Researcher: The target is the F0F1 ATP synthase delta subunit from an unclassified Spiroplasma.

Target sequence: MIQNWAWALLKLGQEEKQLDIMSKQSIHLIKLFFEYPRIIDILSTHNLEKQKQRKIIDKIFQDKANDIFVNFFKLLIDRNNFRQVRLILKVFRNLCNERANVFYGIVFSTIKLQQEVIDKIEKKIGKILQQKVELVNKIDLSLIAGIKVKVQDQIFDGSIKGRLLAMKRNIENK

Starting minibinder sequence: MTEEEEFEEEHEEEFREIYELNKEKFGGDAEFAEILVEVLKEQTHHLVRKGQKEFAREVVKLYKEALEEELQ

A model of the two together, with the target as the first chain:
Amino acid sequence: MIQNWAWALLKLGQEEKQLDIMSKQSIHLIKLFFEYPRIIDILSTHNLEKQKQRKIIDKIFQDKANDIFVNFFKLLIDRNNFRQVRLILKVFRNLCNERANVFYGIVFSTIKLQQEVIDKIEKKIGKILQQKVELVNKIDLSLIAGIKVKVQDQIFDGSIKGRLLAMKRNIENK
Amino acid sequence: MTEEEEFEEEHEEEFREIYELNKEKFGGDAEFAEILVEVLKEQTHHLVRKGQKEFAREVVKLYKEALEEELQ
Repeated sequence: MIQNWAWALLKLGQEEKQLDIMSKQSIHLIKLFFEYPRIIDILSTHNLEKQKQRKIIDKIFQDKANDIFVNFFKLLIDRNNFRQVRLILKVFRNLCNERANVFYGIVFSTIKLQQEVIDKIEKKIGKILQQKVELVNKIDLSLIAGIKVKVQDQIFDGSIKGRLLAMKRNIENK
Repeated sequence: MTEEEEFEEEHEEEFREIYELNKEKFGGDAEFAEILVEVLKEQTHHLVRKGQKEFAREVVKLYKEALEEELQ
């Protein structure tokens, strides 16, 4: 059921040549439903008329999400499947990622990085790995300074913590 | 000129040395070395804005010393 809905969404996005935009928007939509889970409850309840639920979709998403998503959410409401929307979007994003051959990772830092800096790191790591790379930034104060990038099984550690640990091992082995 | 920009100019030579050391560590990769220095500079600007200028100096010193030791 969830897989079939996600495949249908992928096909629509492919046909309209909008998968790149939709893949990016799906990240924000998944986050939105995680942060505001009552939206899912309101749009899944049998206590509201479906016409009212469709109007709520328009109010929340009309100018903020691709029209394919808006129409897809209305279809989920009509078929009583909106409660599964978060899982459907996660599978859809995974399908998009498989198609785009994108590696996902984390850049750890002691301060929040500007998106321009994250983009530079993504581009550079992507050149090294010869794959598209997408990073989320997470704060890790234990680094003391610098960054640590983890993508798949690889670590690119330019932090003070990592350097100090390397120094400690060298001293202990002498 | 802001206080954090004055800090950056005061330690310009140390940032340049850190760039070269990072470049050496990462196989001559100038682009990655530049990114690492940019992030370090942003962190020092953040510390200076919070009134932690002496700690920012210690961070720059420690970063350089740790990197020098690692490359020996």

Modeller: Every structure and binding effect discussed here is predicted by computation, not measured.

Researcher: What happens with L62F and L67T, both in the binder's helix 3?

Modeller: The pair scores below the starting design, which remains the reference. Phe62 lies against the target's Ile160 and Leu164, as leucine does, so the larger ring finds no new partner. Thr67 keeps the contact with target Arg163 and adds a hydrogen bond to it. These contacts don't explain the decline.

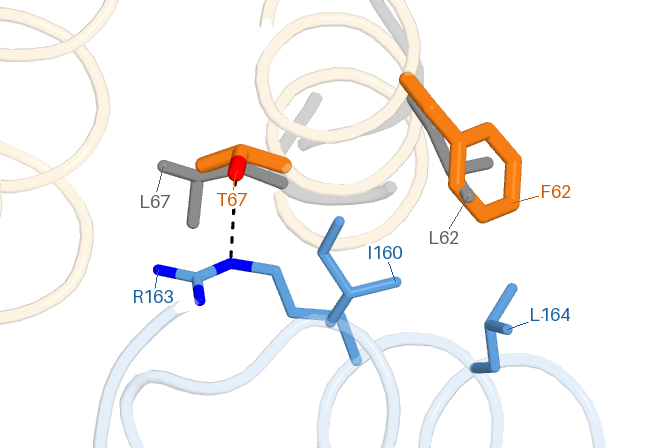
L62F and L67T, with old side chains in gray, new ones in orange, and target Ile160, Arg163 and Leu164 in blue. Dashes in these pictures mark polar contacts in a single prediction; the text counts only contacts that most of the models share.

Researcher: And L62E alone?

Modeller: Computed binding goes up sharply, and this becomes the reference. Position 62 leaves target Ile160 and Leu164 for Leu165. Elsewhere, the binder's Phe26 meets target Gly158, while its Ala66 loses packing against target Arg163 and its Glu70 loses a salt bridge there. Replacing a hydrophobic side chain with a charged one may let the binder settle differently.

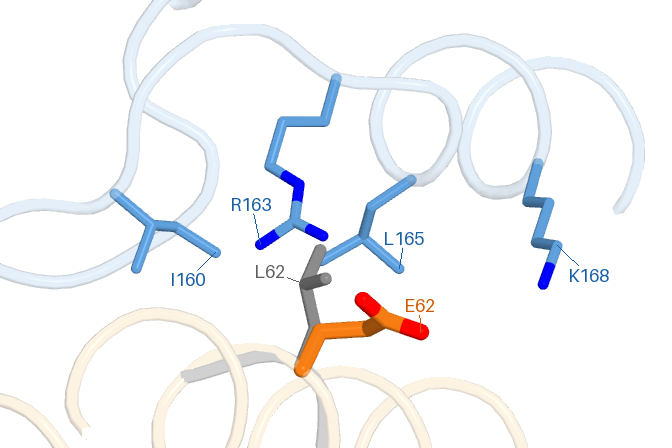
L62E, with the old binder laid onto the new pose, beside target Ile160, Arg163, Leu165 and Lys168.

Researcher: What about Q43K, in helix 2?

Modeller: It is predicted to impair binding severely, so glutamine stays. Gln43 hydrogen-bonds to the target's Thr110 and Gly146 backbone and rests against its Ile111 and Ala145. Lysine retains only Thr110 as a partner. A neutral amide, able to both donate and accept hydrogen bonds, probably suits these loops better than a long, charged side chain.

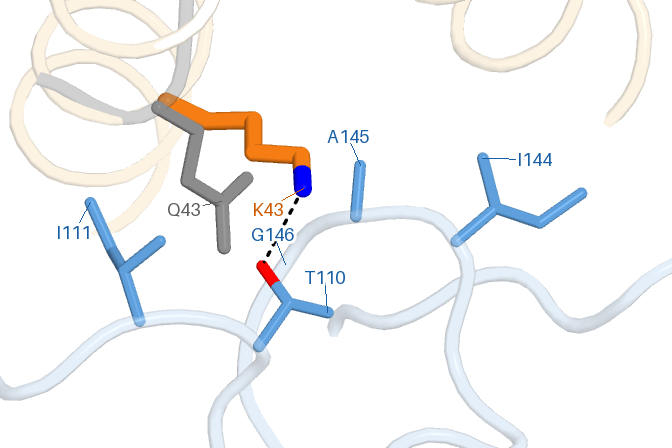
Q43K among target Thr110, Ile111, Ile144, Ala145 and Gly146.

Researcher: The next step pairs V39L in helix 2 with F55K in helix 3.

Modeller: It scores far below the reference and is dropped. In the reference, Val39 sits against target Leu113 and Ile147, and Phe55 against target Arg169. The edited binder cannot be placed reliably. Leucine might crowd valine's hydrophobic site, or lysine might repel the arginine, but neither edit is isolated.

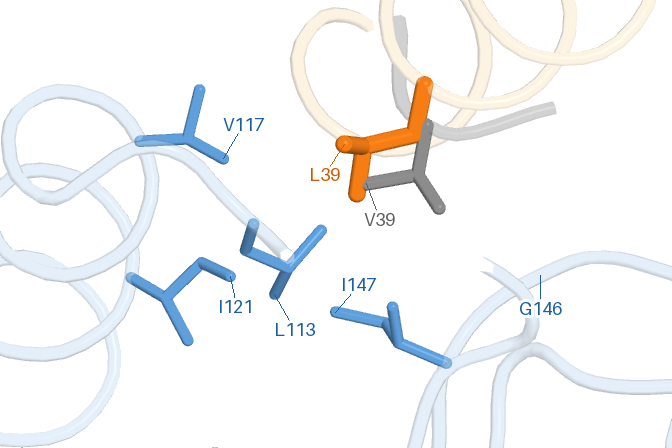
V39L with target Leu113, Val117, Ile121 and Ile147.

Researcher: How does L36F, in helix 2, fare?

Modeller: It is expected to hurt considerably, and leucine stays. Both side chains contact target Ile147 and Gly158. With the edit, binder Phe32 reaches target Ile128, but binder Phe26 comes away from Gly158. The bulkier ring may disturb the fit of its neighbours.

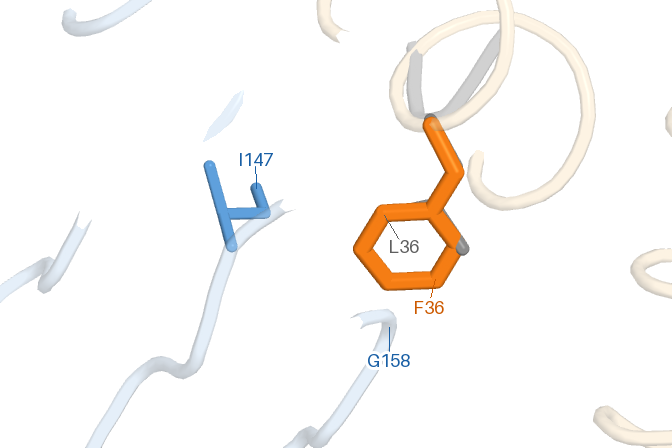
L36F beside target Ile147 and Gly158.

Researcher: And F32S in helix 2, with E58M in helix 3?

Modeller: Computed binding is about unchanged, and the reference stands. Phe32 covers target Lys124, Ile125 and Phe156, whereas serine only grazes Lys124. Met58 gives up glutamate's contact with target Leu165, and binder Phe26 leaves target Gly158. New contacts along helix 2 may compensate: Glu38 with target Val117, Val39 with target Gly146, and a hydrogen bond from Glu42 to the target's Gln114 backbone.

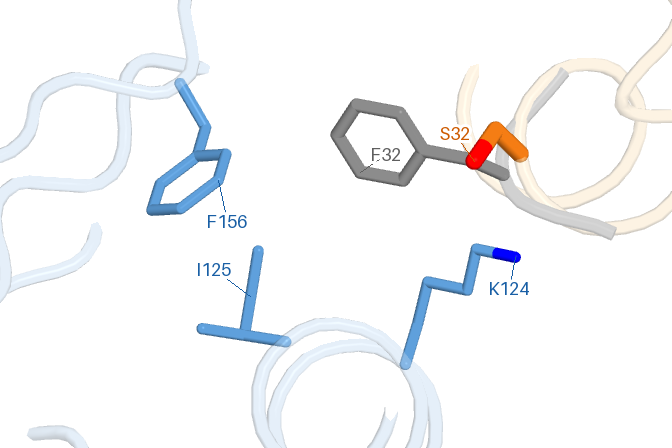
F32S with target Lys124, Ile125 and Phe156.

Researcher: What do F32L and L36Y do together in helix 2?

Modeller: Computed binding goes down steeply, so neither is kept. Leu32 holds target Lys124 but loses Ile125 and Phe156. Tyr36 keeps leucine's partners and adds a hydrogen bond to the target's Phe156 backbone. Meanwhile, binder Phe26 loses target Gly158, and binder Glu31 loses its salt bridge to target Lys127. Given L36F, a ring at 36 is a plausible cause, though Leu32 may contribute.

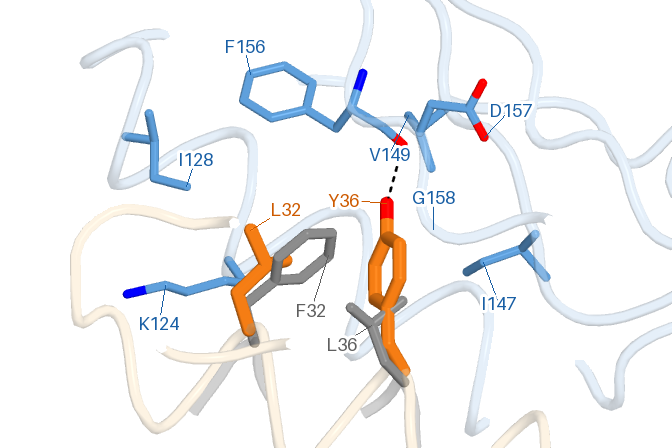
F32L and L36Y with target Lys124, Ile147, Phe156 and Gly158.

Researcher: What about K25H in helix 1 and E69K in helix 3?

Modeller: They are predicted to impair binding and are set aside. Lys25 donates a hydrogen bond to the target's Asp157 backbone, which the shorter histidine apparently cannot reach. Position 69 has no lasting target contact either way, although reversing its charge could still matter.

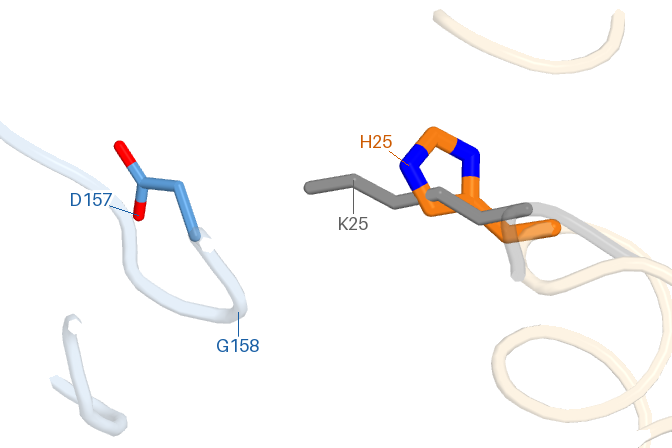
K25H near target Asp157 and Gly158.

Researcher: And F32K in helix 2, with Q52R in a binder loop?

Modeller: This step scores far below the reference and is discarded. Lys32 contacts target Lys124 but not Ile125 or Phe156, while position 52 has no stable partner before or after. Binder Glu38 and Val39 gain packing, but binder Lys25 and Phe26 lose their hold on target Asp157 and Gly158. Since the serine variant is tolerated, a positive charge beside Lys124 seems a likelier problem than the missing ring, though Arg52 cannot be excluded.

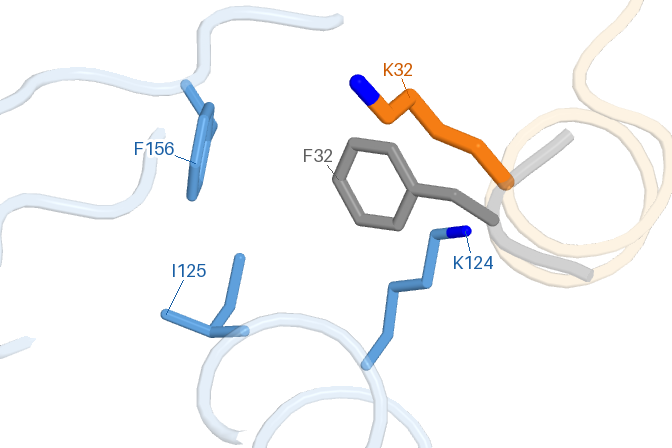
F32K beside target Lys124, Ile125 and Phe156.

Researcher: How about F26T, in the loop after helix 1, with E38V in helix 2?

Modeller: The pair is expected to hurt, so the reference holds. Thr26 lacks the ring's contact with target Gly158, and Val38 trades a salt bridge with target Lys120 for a faint touch on Val117. Binder Lys25 also loses its backbone hydrogen bond. Fresh packing, including binder Phe55 against target Met167 and Ile171, apparently does not make up the difference.

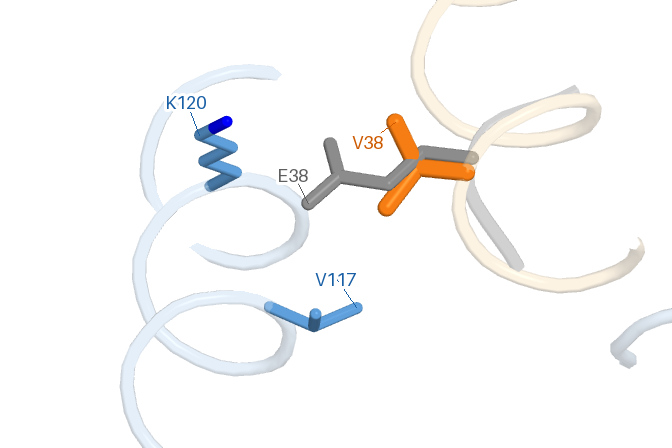
E38V with target Val117 and Lys120.

Researcher: What comes of E31W in helix 2 and Y63L in helix 3?

Modeller: Computed binding goes down a long way, and both are dropped. In the reference, Glu31 forms salt bridges with target Lys124 and Lys127. Tyr63 nestles against target Ala145, Gly158 and Ile160 and hydrogen-bonds to the Gly158 backbone. The edits remove the charge and the hydroxyl involved, but with no dependable model of the new complex, that explanation is tentative.

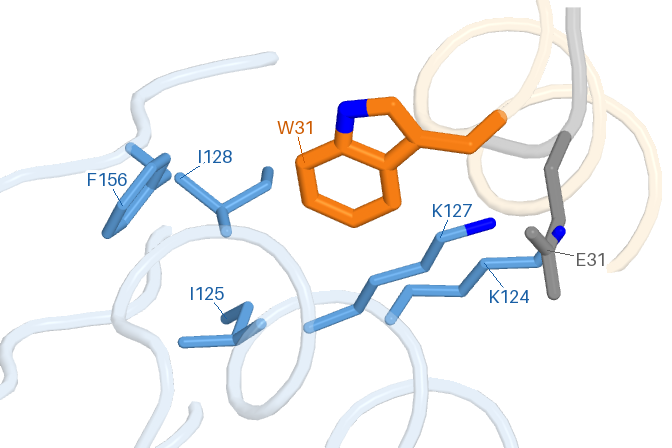
E31W with target Lys124, Ile125, Lys127 and Ile128.

Researcher: And L36G, in helix 2?

Modeller: It is predicted to impair binding greatly, so Leu36 remains. No trustworthy binding arrangement emerges. Glycine has no side chain to lay against target Ile147 and Gly158, and it can destabilize a helix. Together with the aromatic variants, this suggests a site suited to a medium-sized aliphatic residue.

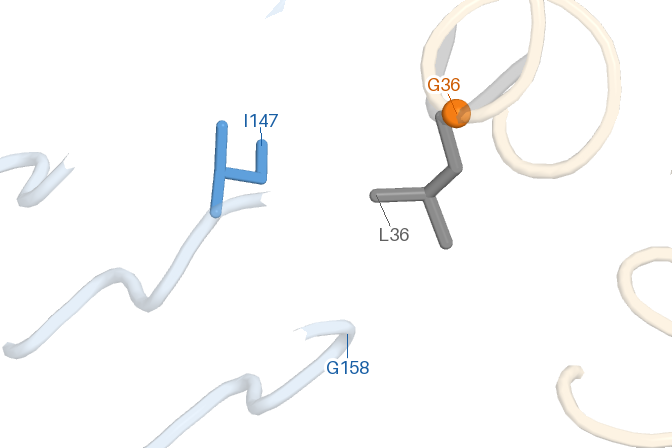
L36G beside target Ile147 and Gly158.

Researcher: What about E42L in helix 2 with E62Q in helix 3?

Modeller: They are predicted to improve binding, giving a new reference. Glu42 brushes target Ile111 and Gln114, while leucine brushes Ile111 and Val117. Gln62 exchanges packing against target Leu165 for a light touch on Ile160. Removing negative charges near hydrophobic surface may be favorable, but such slight contacts settle neither the cause nor which edit matters.

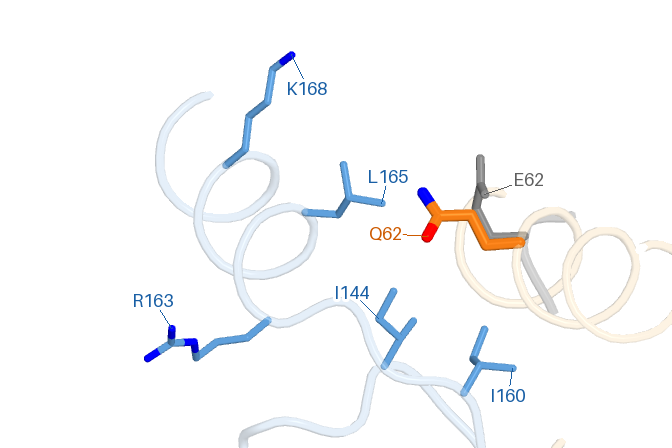
E62Q with target Ile144, Ile160, Arg163 and Leu165.

Researcher: How do Y63M and A66M, both in helix 3, compare?

Modeller: They score far below the reference and are not kept. Met63 retains target Ile160 but loses tyrosine's contacts with Ala145 and Gly158, including the backbone hydrogen bond. Met66 extends beyond alanine's partner, target Ile160, to Ser159 and Arg163. Other contacts shift both ways, with binder Glu31, Phe32 and Ile35 all giving some up. The added packing probably cannot replace the tyrosine, though bulk at 66 might also displace the binder.

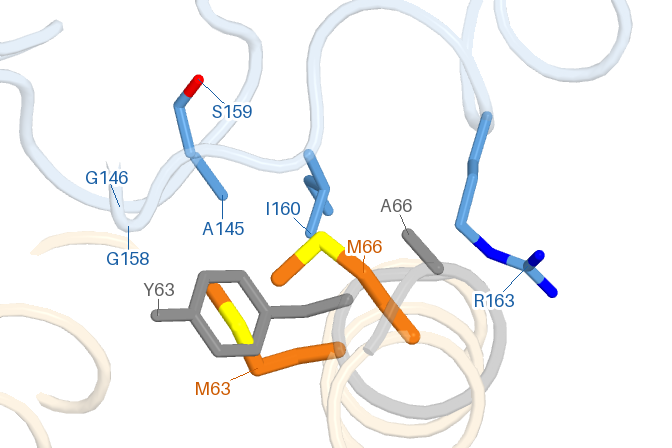
Y63M and A66M with target Ala145, Gly158, Ser159, Ile160 and Arg163.

Researcher: And E34A in helix 2, with F55R in helix 3?

Modeller: This pair is expected to help, and both edits enter the reference. Neither Glu34 nor Ala34 consistently contacts the target. Phe55 has no regular partner by now, and arginine only skims target Ile144, so the contacts explain little. Alanine may stabilize the helix, and arginine may suit an exposed position better than phenylalanine.

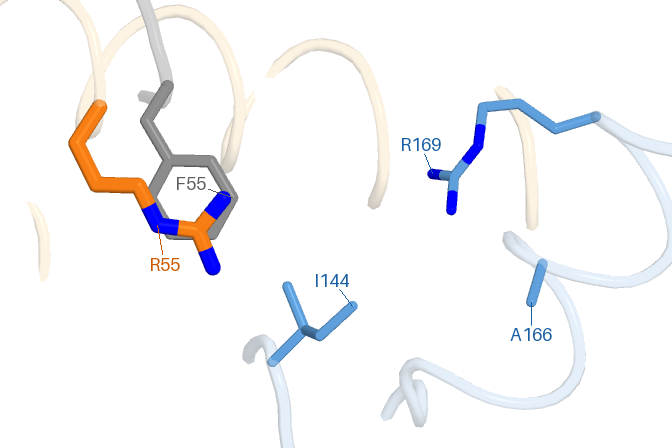
F55R with target Ile144, Ala166 and Arg169.

Researcher: Which design comes out best overall?

Modeller: That latest reference, which scores far above the start. It carries E34A, E42L, F55R and L62Q, the last reached by way of glutamate.

Final sequence: MTEEEEFEEEHEEEFREIYELNKEKFGGDAEFAAILVEVLKLQTHHLVRKGQKERAREVVKQYKEALEEELQ

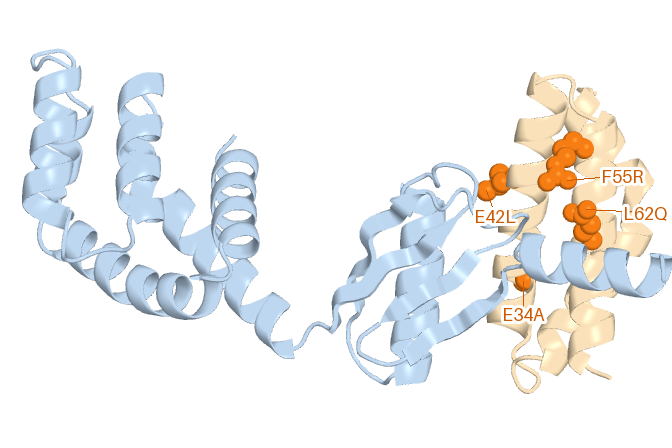
The final complex, with the target in pale blue, the binder in pale orange, and side chains that differ from the start as orange spheres.

Researcher: What does this target want from a binder?

Modeller: The predictions favor a closely fitted aliphatic face on helix 2: Leu36 and Val39 against target Ile147, with Ile35 along target Lys120 and Lys124. Around it, the binder's acidic Asp29, Glu31 and Glu38 pair with the target's lysines at 120, 124 and 127. The binder's Lys25, Gln43 and Tyr63 hydrogen-bond to the target backbone, and its Phe26 and Tyr63 rings cover target Gly158.

The computed gains come with those residues left intact. Binder position 62 appears to prefer a polar side chain, while Ala34, Leu42 and Arg55 are supported only in paired edits. The predictions argue most directly against glycine or phenylalanine at 36 and lysine at 43. Paired edits also suggest avoiding replacement of Tyr63 or a positive charge at 32, even though the ring at 32 seems dispensable.